# Mutating a minibinder against a TetR family regulator

Target, a TetR family transcriptional regulator from Mycobacteriaceae (possibly one domain of it): MLLELLRIDEARLAAELSRFLDGPHDLPAVLHETVRLVLELESRWGAKLFRDVVGLYFSPTRPEEEQWAQHQTFVLLAAEIERSRHRGELYDDTDCYDGAAFFLVGLYALLTSYRDIGPERESVLRRFVKSTVRSLQPQG

Starting binder, 75 residues: SSSSSRESLLSIVKRLAKRVREFARKDGNSFNARIARALLRRFDRATRNDDPDIDTLFFFLVPLSFFLAFASRRR

Modelled complex:
Amino acid sequence: MLLELLRIDEARLAAELSRFLDGPHDLPAVLHETVRLVLELESRWGAKLFRDVVGLYFSPTRPEEEQWAQHQTFVLLAAEIERSRHRGELYDDTDCYDGAAFFLVGLYALLTSYRDIGPERESVLRRFVKSTVRSLQPQG
Amino acid sequence: SSSSSRESLLSIVKRLAKRVREFARKDGNSFNARIARALLRRFDRATRNDDPDIDTLFFFLVPLSFFLAFASRRR
């Protein structure tokens, strides 16, 4: 029951991201939108539940279908990174799944480390997006 | 002083990366092992030809530490 409700909210996040991708965007905008959507999910669940769910997804005993639900957002990000690479906007040897994995794991790790909403958290998330973009785009 | 701080952070992140690499080698093709390899490839790329700055190293420290705390533990 609880996990089904969490899957519904995660599917809504992926659907919102997919709709954002249908409009004009660049890679930095996609990464910022992903942060916004995950922050909305954290706000909806509350900090304690959000941290518990994130820990569950990385547990070695996690069921395979639980990993699948998280894959929707991962797949969307990987596909967008690949499209950006194909357009010549990224380093030619960019691996789209490595980039998406780094960003999502990094984002969840930062949110569980910086639990207090405030300027320090906002600053570290902004710096994380900037750092991720620099690692993918030659000279910006 | 900032160069010394960066070198200390690099040493810490390299030790974390070594532990994650051992996990990925041992755990085969699980989802967590694939994630570990993705993180490690990003780290290797970031350190291959450049001296990564403090922010870059910090953004590897956090996910590698998180991964070891949650993904690699057996108990």

The site was mostly helical. The binder's third helix lay along a hydrophobic stretch of the target that included Phe58, Val105, Ala109, Leu110 and Phe128. Its second helix faced the target's Phe102 and the acidic Asp93 and Asp98.

All structures and outcomes here were computed, and none was measured. Each variant was compared with the parent sequence, meaning the best design up to that point.

## F31W + N32T + F59L

This variant was predicted to bind far more loosely than the parent sequence. Binder Phe31 had touched target Gln67, Asn32 had hydrogen-bonded to the target's Phe58 backbone, and Phe59 had nestled among target Leu110, Val124, Arg127, Phe128 and Ser131. No reliable pose emerged. Leucine may have underfilled that pocket, but the three mutations could not be separated.

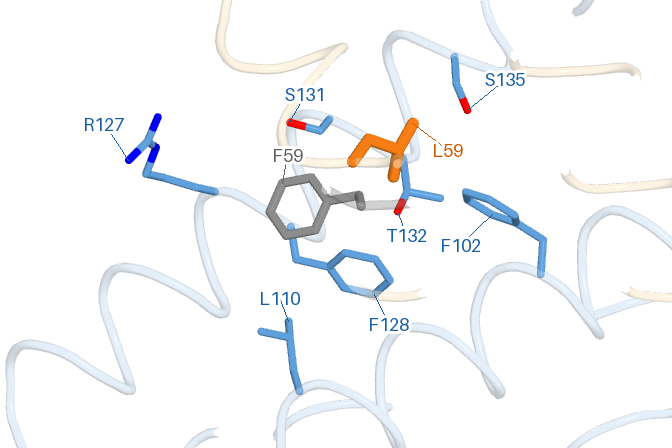
F59L near target Leu110, Arg127 and Phe128, with the old side chain gray, the new one orange and target residues blue. Dashes in these pictures mark polar contacts in a single prediction; a bond that most other predictions lack is treated as absent in the text.

## F70Q

Predicted binding improved. In the third helix, Phe70 had rested against target Gly55. Glutamine leaned on target Phe58 instead, as did binder Asn32. A slimmer, polar side chain may suit this edge of the site better than a ring. F70Q joined the parent sequence.

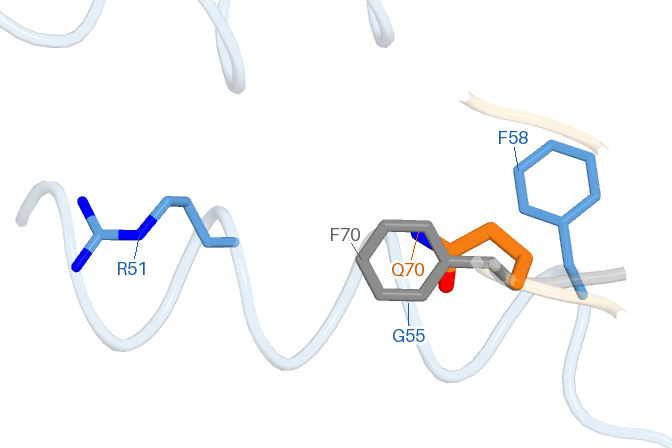
F70Q with target Arg51, Gly55 and Phe58.

## D53N + D55E + F60V

The modelled interface became weaker. The longer Glu55 formed a salt bridge with target Arg127, which Asp55 had only grazed. However, neutral Asn53 gave up a salt bridge to target Arg134, and the small Val60 lost phenylalanine's contact with target Phe102. Those losses plausibly outweighed the gain, and the variant was dropped.

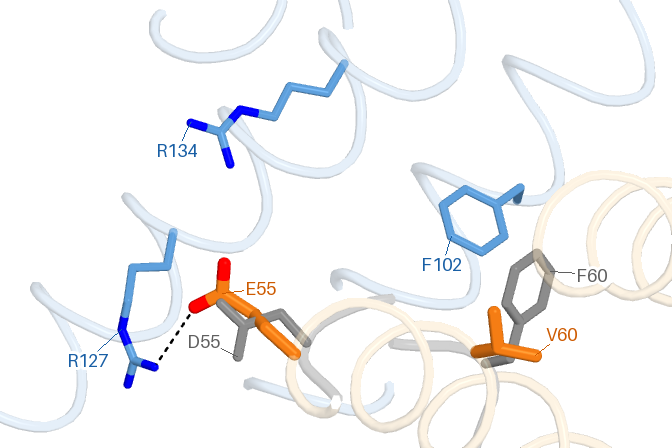
D55E and F60V with target Phe102, Arg127 and Arg134.

## R41V + F60W + P63K

The target was engaged far worse in the prediction, with no dependable pose. Binder Arg41 had paired with target Asp98, Phe60 had met Phe102, and Pro63 had sat against Val105 and Gly106. Valine cannot form a salt bridge, tryptophan needs more room, and lysine brings charge to a nonpolar surface. Any of these could have contributed.

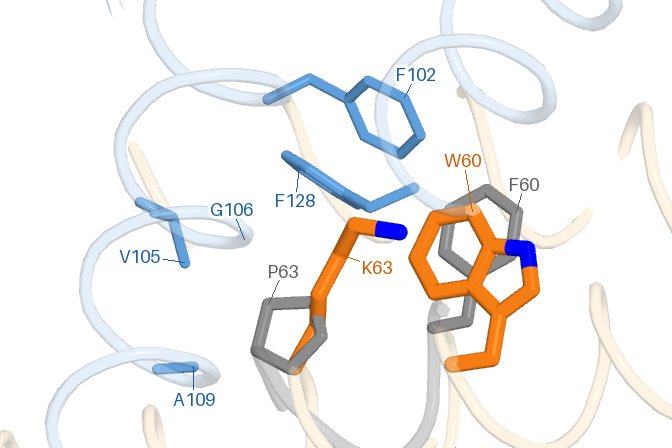
P63K and F60W near target Phe102, Val105 and Gly106.

## A38L + F59Y + R74Y

Expected binding was far looser, and the complex could not be modelled with confidence. Binder Ala38 had lain against target Asp98, and Arg74 against target Pro60. Leucine may have crowded the aspartate, or tyrosine's hydroxyl may have fitted poorly into the pocket around binder position 59.

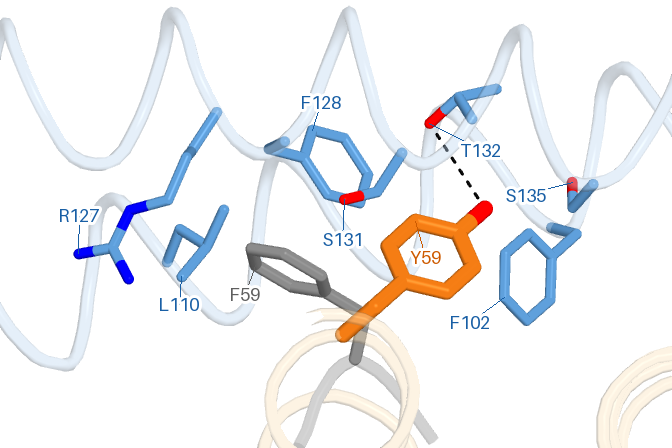
F59Y near target Leu110, Phe128 and Ser131.

## F59E

Predicted binding suffered badly, again without a trustworthy pose. This time binder Phe59 was changed alone. Although target Arg127 was nearby, glutamate probably could not replace a large hydrophobic ring against Leu110, Val124 and Phe128, where its charge would be costly to bury.

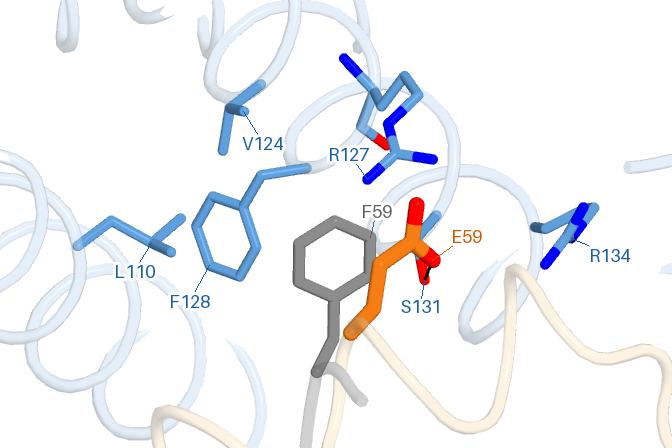
F59E near target Leu110, Val124, Arg127 and Phe128.

## A38S + D55E + A71V

The computed interface grew stronger. Ser38 kept alanine's contact with target Asp98 and added a hydrogen bond to it. Glu55 again reached target Arg127, and binder Arg42 gained a hydrogen bond to the target's Ser135 backbone. Position 71 had no lasting contact before or after. The new polar pairings were a plausible cause, though no mutation was tested alone. All three entered the parent sequence.

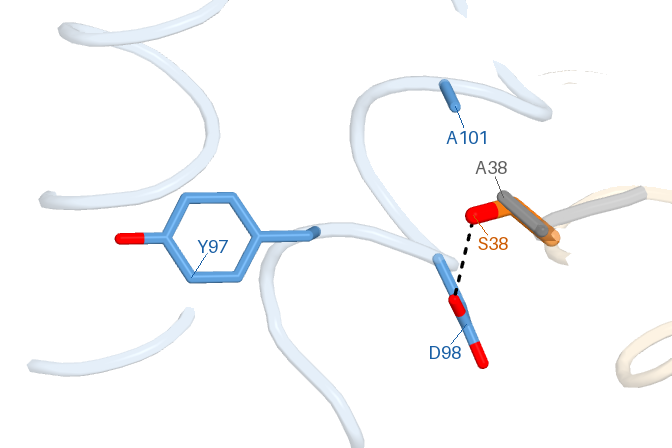
A38S with target Tyr97, Asp98 and Ala101.

## F58L

The model had the target engaged less well than by the parent sequence. The binder's own Phe58, in the third helix, had pressed against target Tyr114, whereas leucine found no stable partner. The ring's reach and flat face probably mattered, so it stayed.

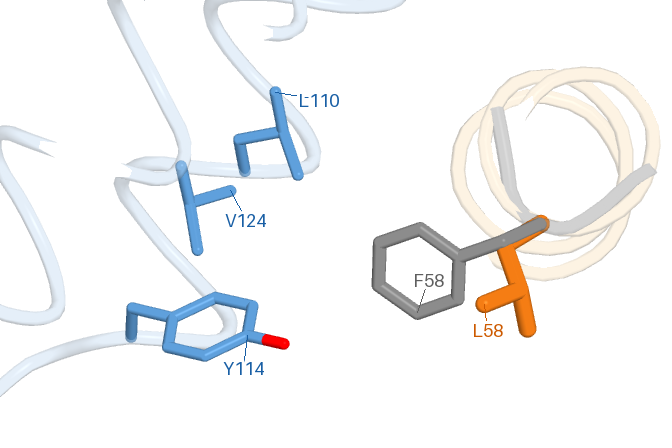
Binder F58L with target Leu110, Tyr114 and Val124.

## N32P

This variant was predicted to bind far more loosely. Proline still touched target Phe58 but lost asparagine's hydrogen bond to that residue's backbone. Proline cannot donate such a bond, and it may also have strained the binder's second helix.

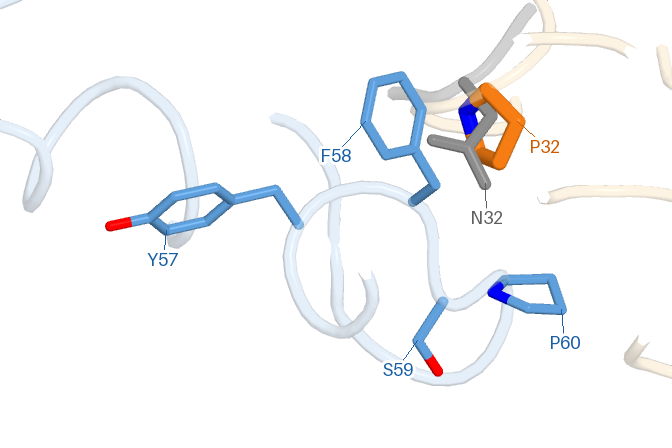
N32P with target Tyr57, Phe58, Ser59 and Pro60.

## R42I + L61H + R74A

Predicted binding was essentially unaffected. Ile42 preserved arginine's packing against target Asp98 and Phe102 while losing its hydrogen bonds to Ser135. Binder positions 61 and 74 had no persistent contact in either design, which may explain their tolerance. The parent sequence was kept.

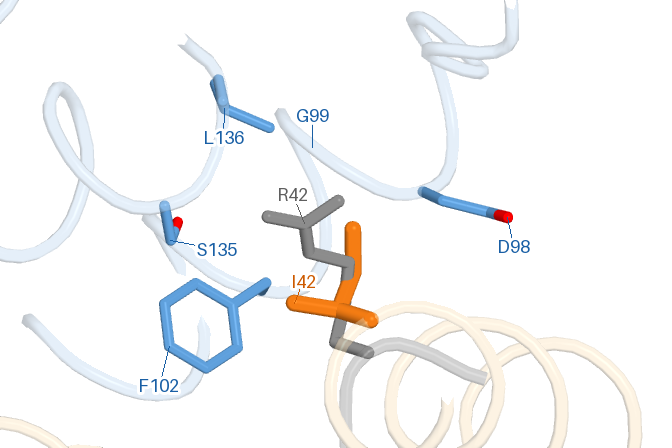
R42I with target Asp98, Phe102 and Ser135.

## R42I

The modelled interface was about as strong as before. On its own, Ile42 again covered target Asp98 and Phe102 without bonding to Ser135. Those hydrogen bonds thus seemed dispensable, or were offset by nonpolar packing. The mutation was not carried forward.

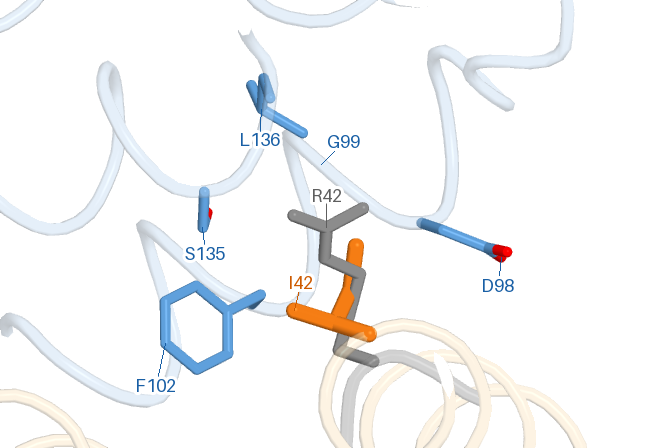
R42I alone, with target Asp98, Gly99, Phe102 and Ser135.

## F23Y + F31E + V62A

Computed engagement of the target was far worse. Binder Phe31 had rested on target Trp68. Glu31 kept that contact, formed a salt bridge with target Arg62 and hydrogen-bonded to the backbone of Trp68 and Ala69. Meanwhile, Ala62 only brushed target Ala109 and Leu110, where valine had fitted closely, and position 23 remained out of contact. Lost hydrophobic packing may have counted for more than the new polar bonds.

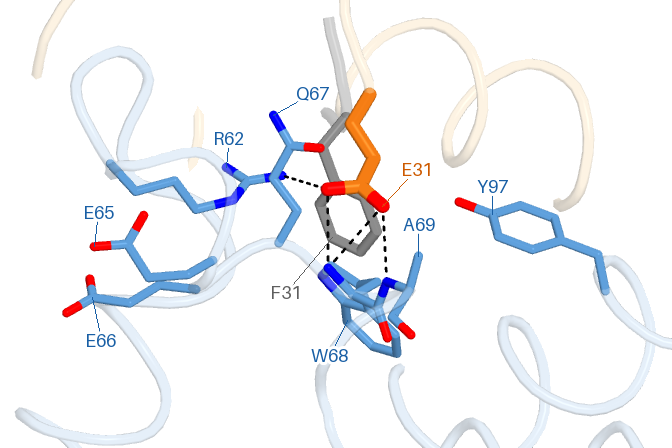
F31E with target Arg62, Gln67, Trp68 and Ala69.

## E22A + F31E + N32P

Binding was expected to be much looser. Glu31 touched target Gln67 and Trp68 and bonded to the Ala69 backbone, while position 22 made no lasting contact. Pro32 met target Phe58 and Pro60 but lacked asparagine's hydrogen bond, and binder Arg42 lost its bond to the target's Ser135 backbone. The result was consistent with that of N32P alone.

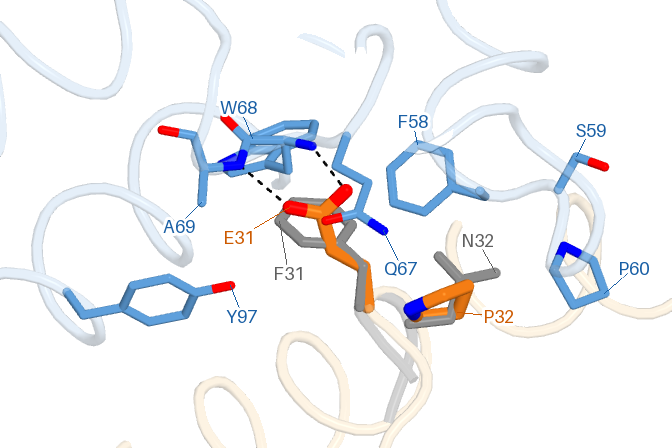
F31E and N32P with target Phe58, Pro60, Trp68 and Ala69.

## F31P + N32P + V71S

Predicted binding suffered. Pro31 touched target Glu65 in place of Trp68, Pro32 again lacked the hydrogen bond to target Phe58, and Ser71 only skimmed target Phe58 and Pro60. The setback was smaller than with N32P alone, a difference the contacts did not explain.

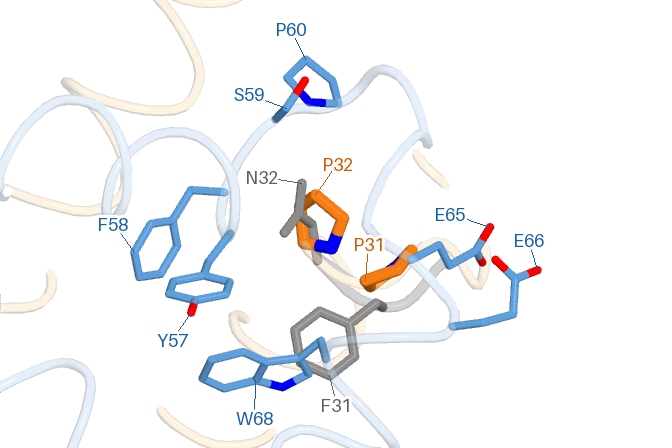
N32P and F31P with target Phe58, Glu65 and Trp68.

## R48A + E55N + F66H

The interface was predicted to be far weaker, and no convincing pose was found. Binder Arg48 had no regular partner, but Glu55 had paired with target Arg127, and Phe66 had lain among target Phe58, Tyr108, Ala109 and Thr112. Losing the charge, putting polar histidine in that largely nonpolar recess, or both could have been responsible.

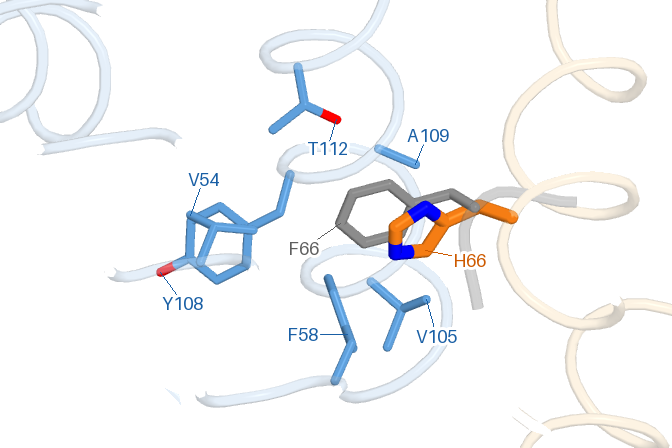
F66H near target Phe58, Tyr108, Ala109 and Thr112.

## F59M + V62I + F66K

The target was engaged far worse in the model, which gave no reliable placement. Flexible methionine replaced the binder's ring beside target Phe128, isoleucine added bulk at Ala109 and Leu110, and lysine put a charge where Phe66 had been. Altering so much of the hydrophobic face at once left the cause unresolved.

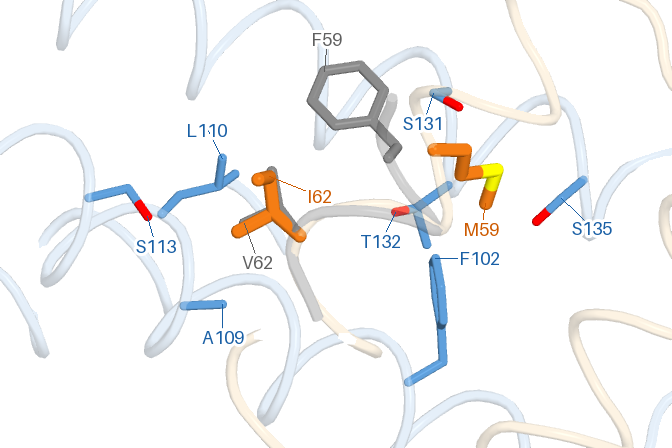
F59M and V62I near target Ala109, Leu110 and Ser131, with the variant laid onto the earlier design's pose.

## The final design

The best design carried A38S + D55E + F70Q + A71V. It had a confidently modelled interface and was predicted to bind better than the starting binder.

Final sequence: SSSSSRESLLSIVKRLAKRVREFARKDGNSFNARIARSLLRRFDRATRNDDPDIETLFFFLVPLSFFLAQVSRRR

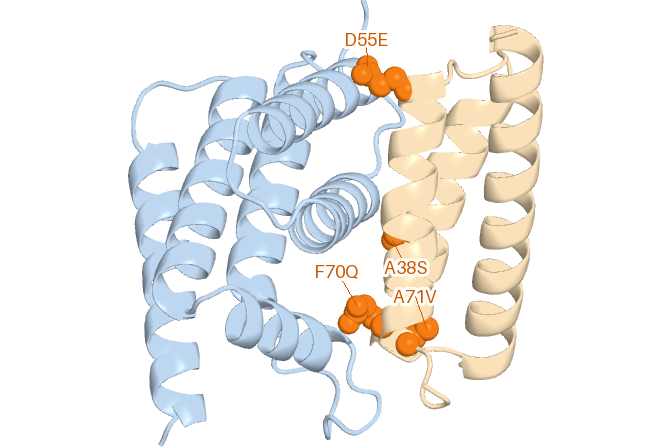
The final complex, with the target pale blue, the binder pale orange and side chains that differ from the start shown as orange spheres.

## What this target wants

The predictions favored a hydrophobic third helix on the binder. Phe59 belonged in the pocket by target Leu110 and Phe128, since every variant replacing it fared far worse. The binder's Phe58 did better than leucine against target Tyr114. Keeping Phe60, Val62, Pro63 and Phe66 also looked prudent, although they were only changed alongside other residues.

Around that core, the predictions favored polar side chains: Asn32 bonding to the target's Phe58 backbone and Gln70 beside the same residue. Ser38 at target Asp98 and Glu55 at target Arg127 had support as part of a combination. Position 42 accepted either arginine or isoleucine.

The predictions argued against charging or shrinking the hydrophobic core, placing proline at position 32, and trading core packing for extra polar contacts at the rim.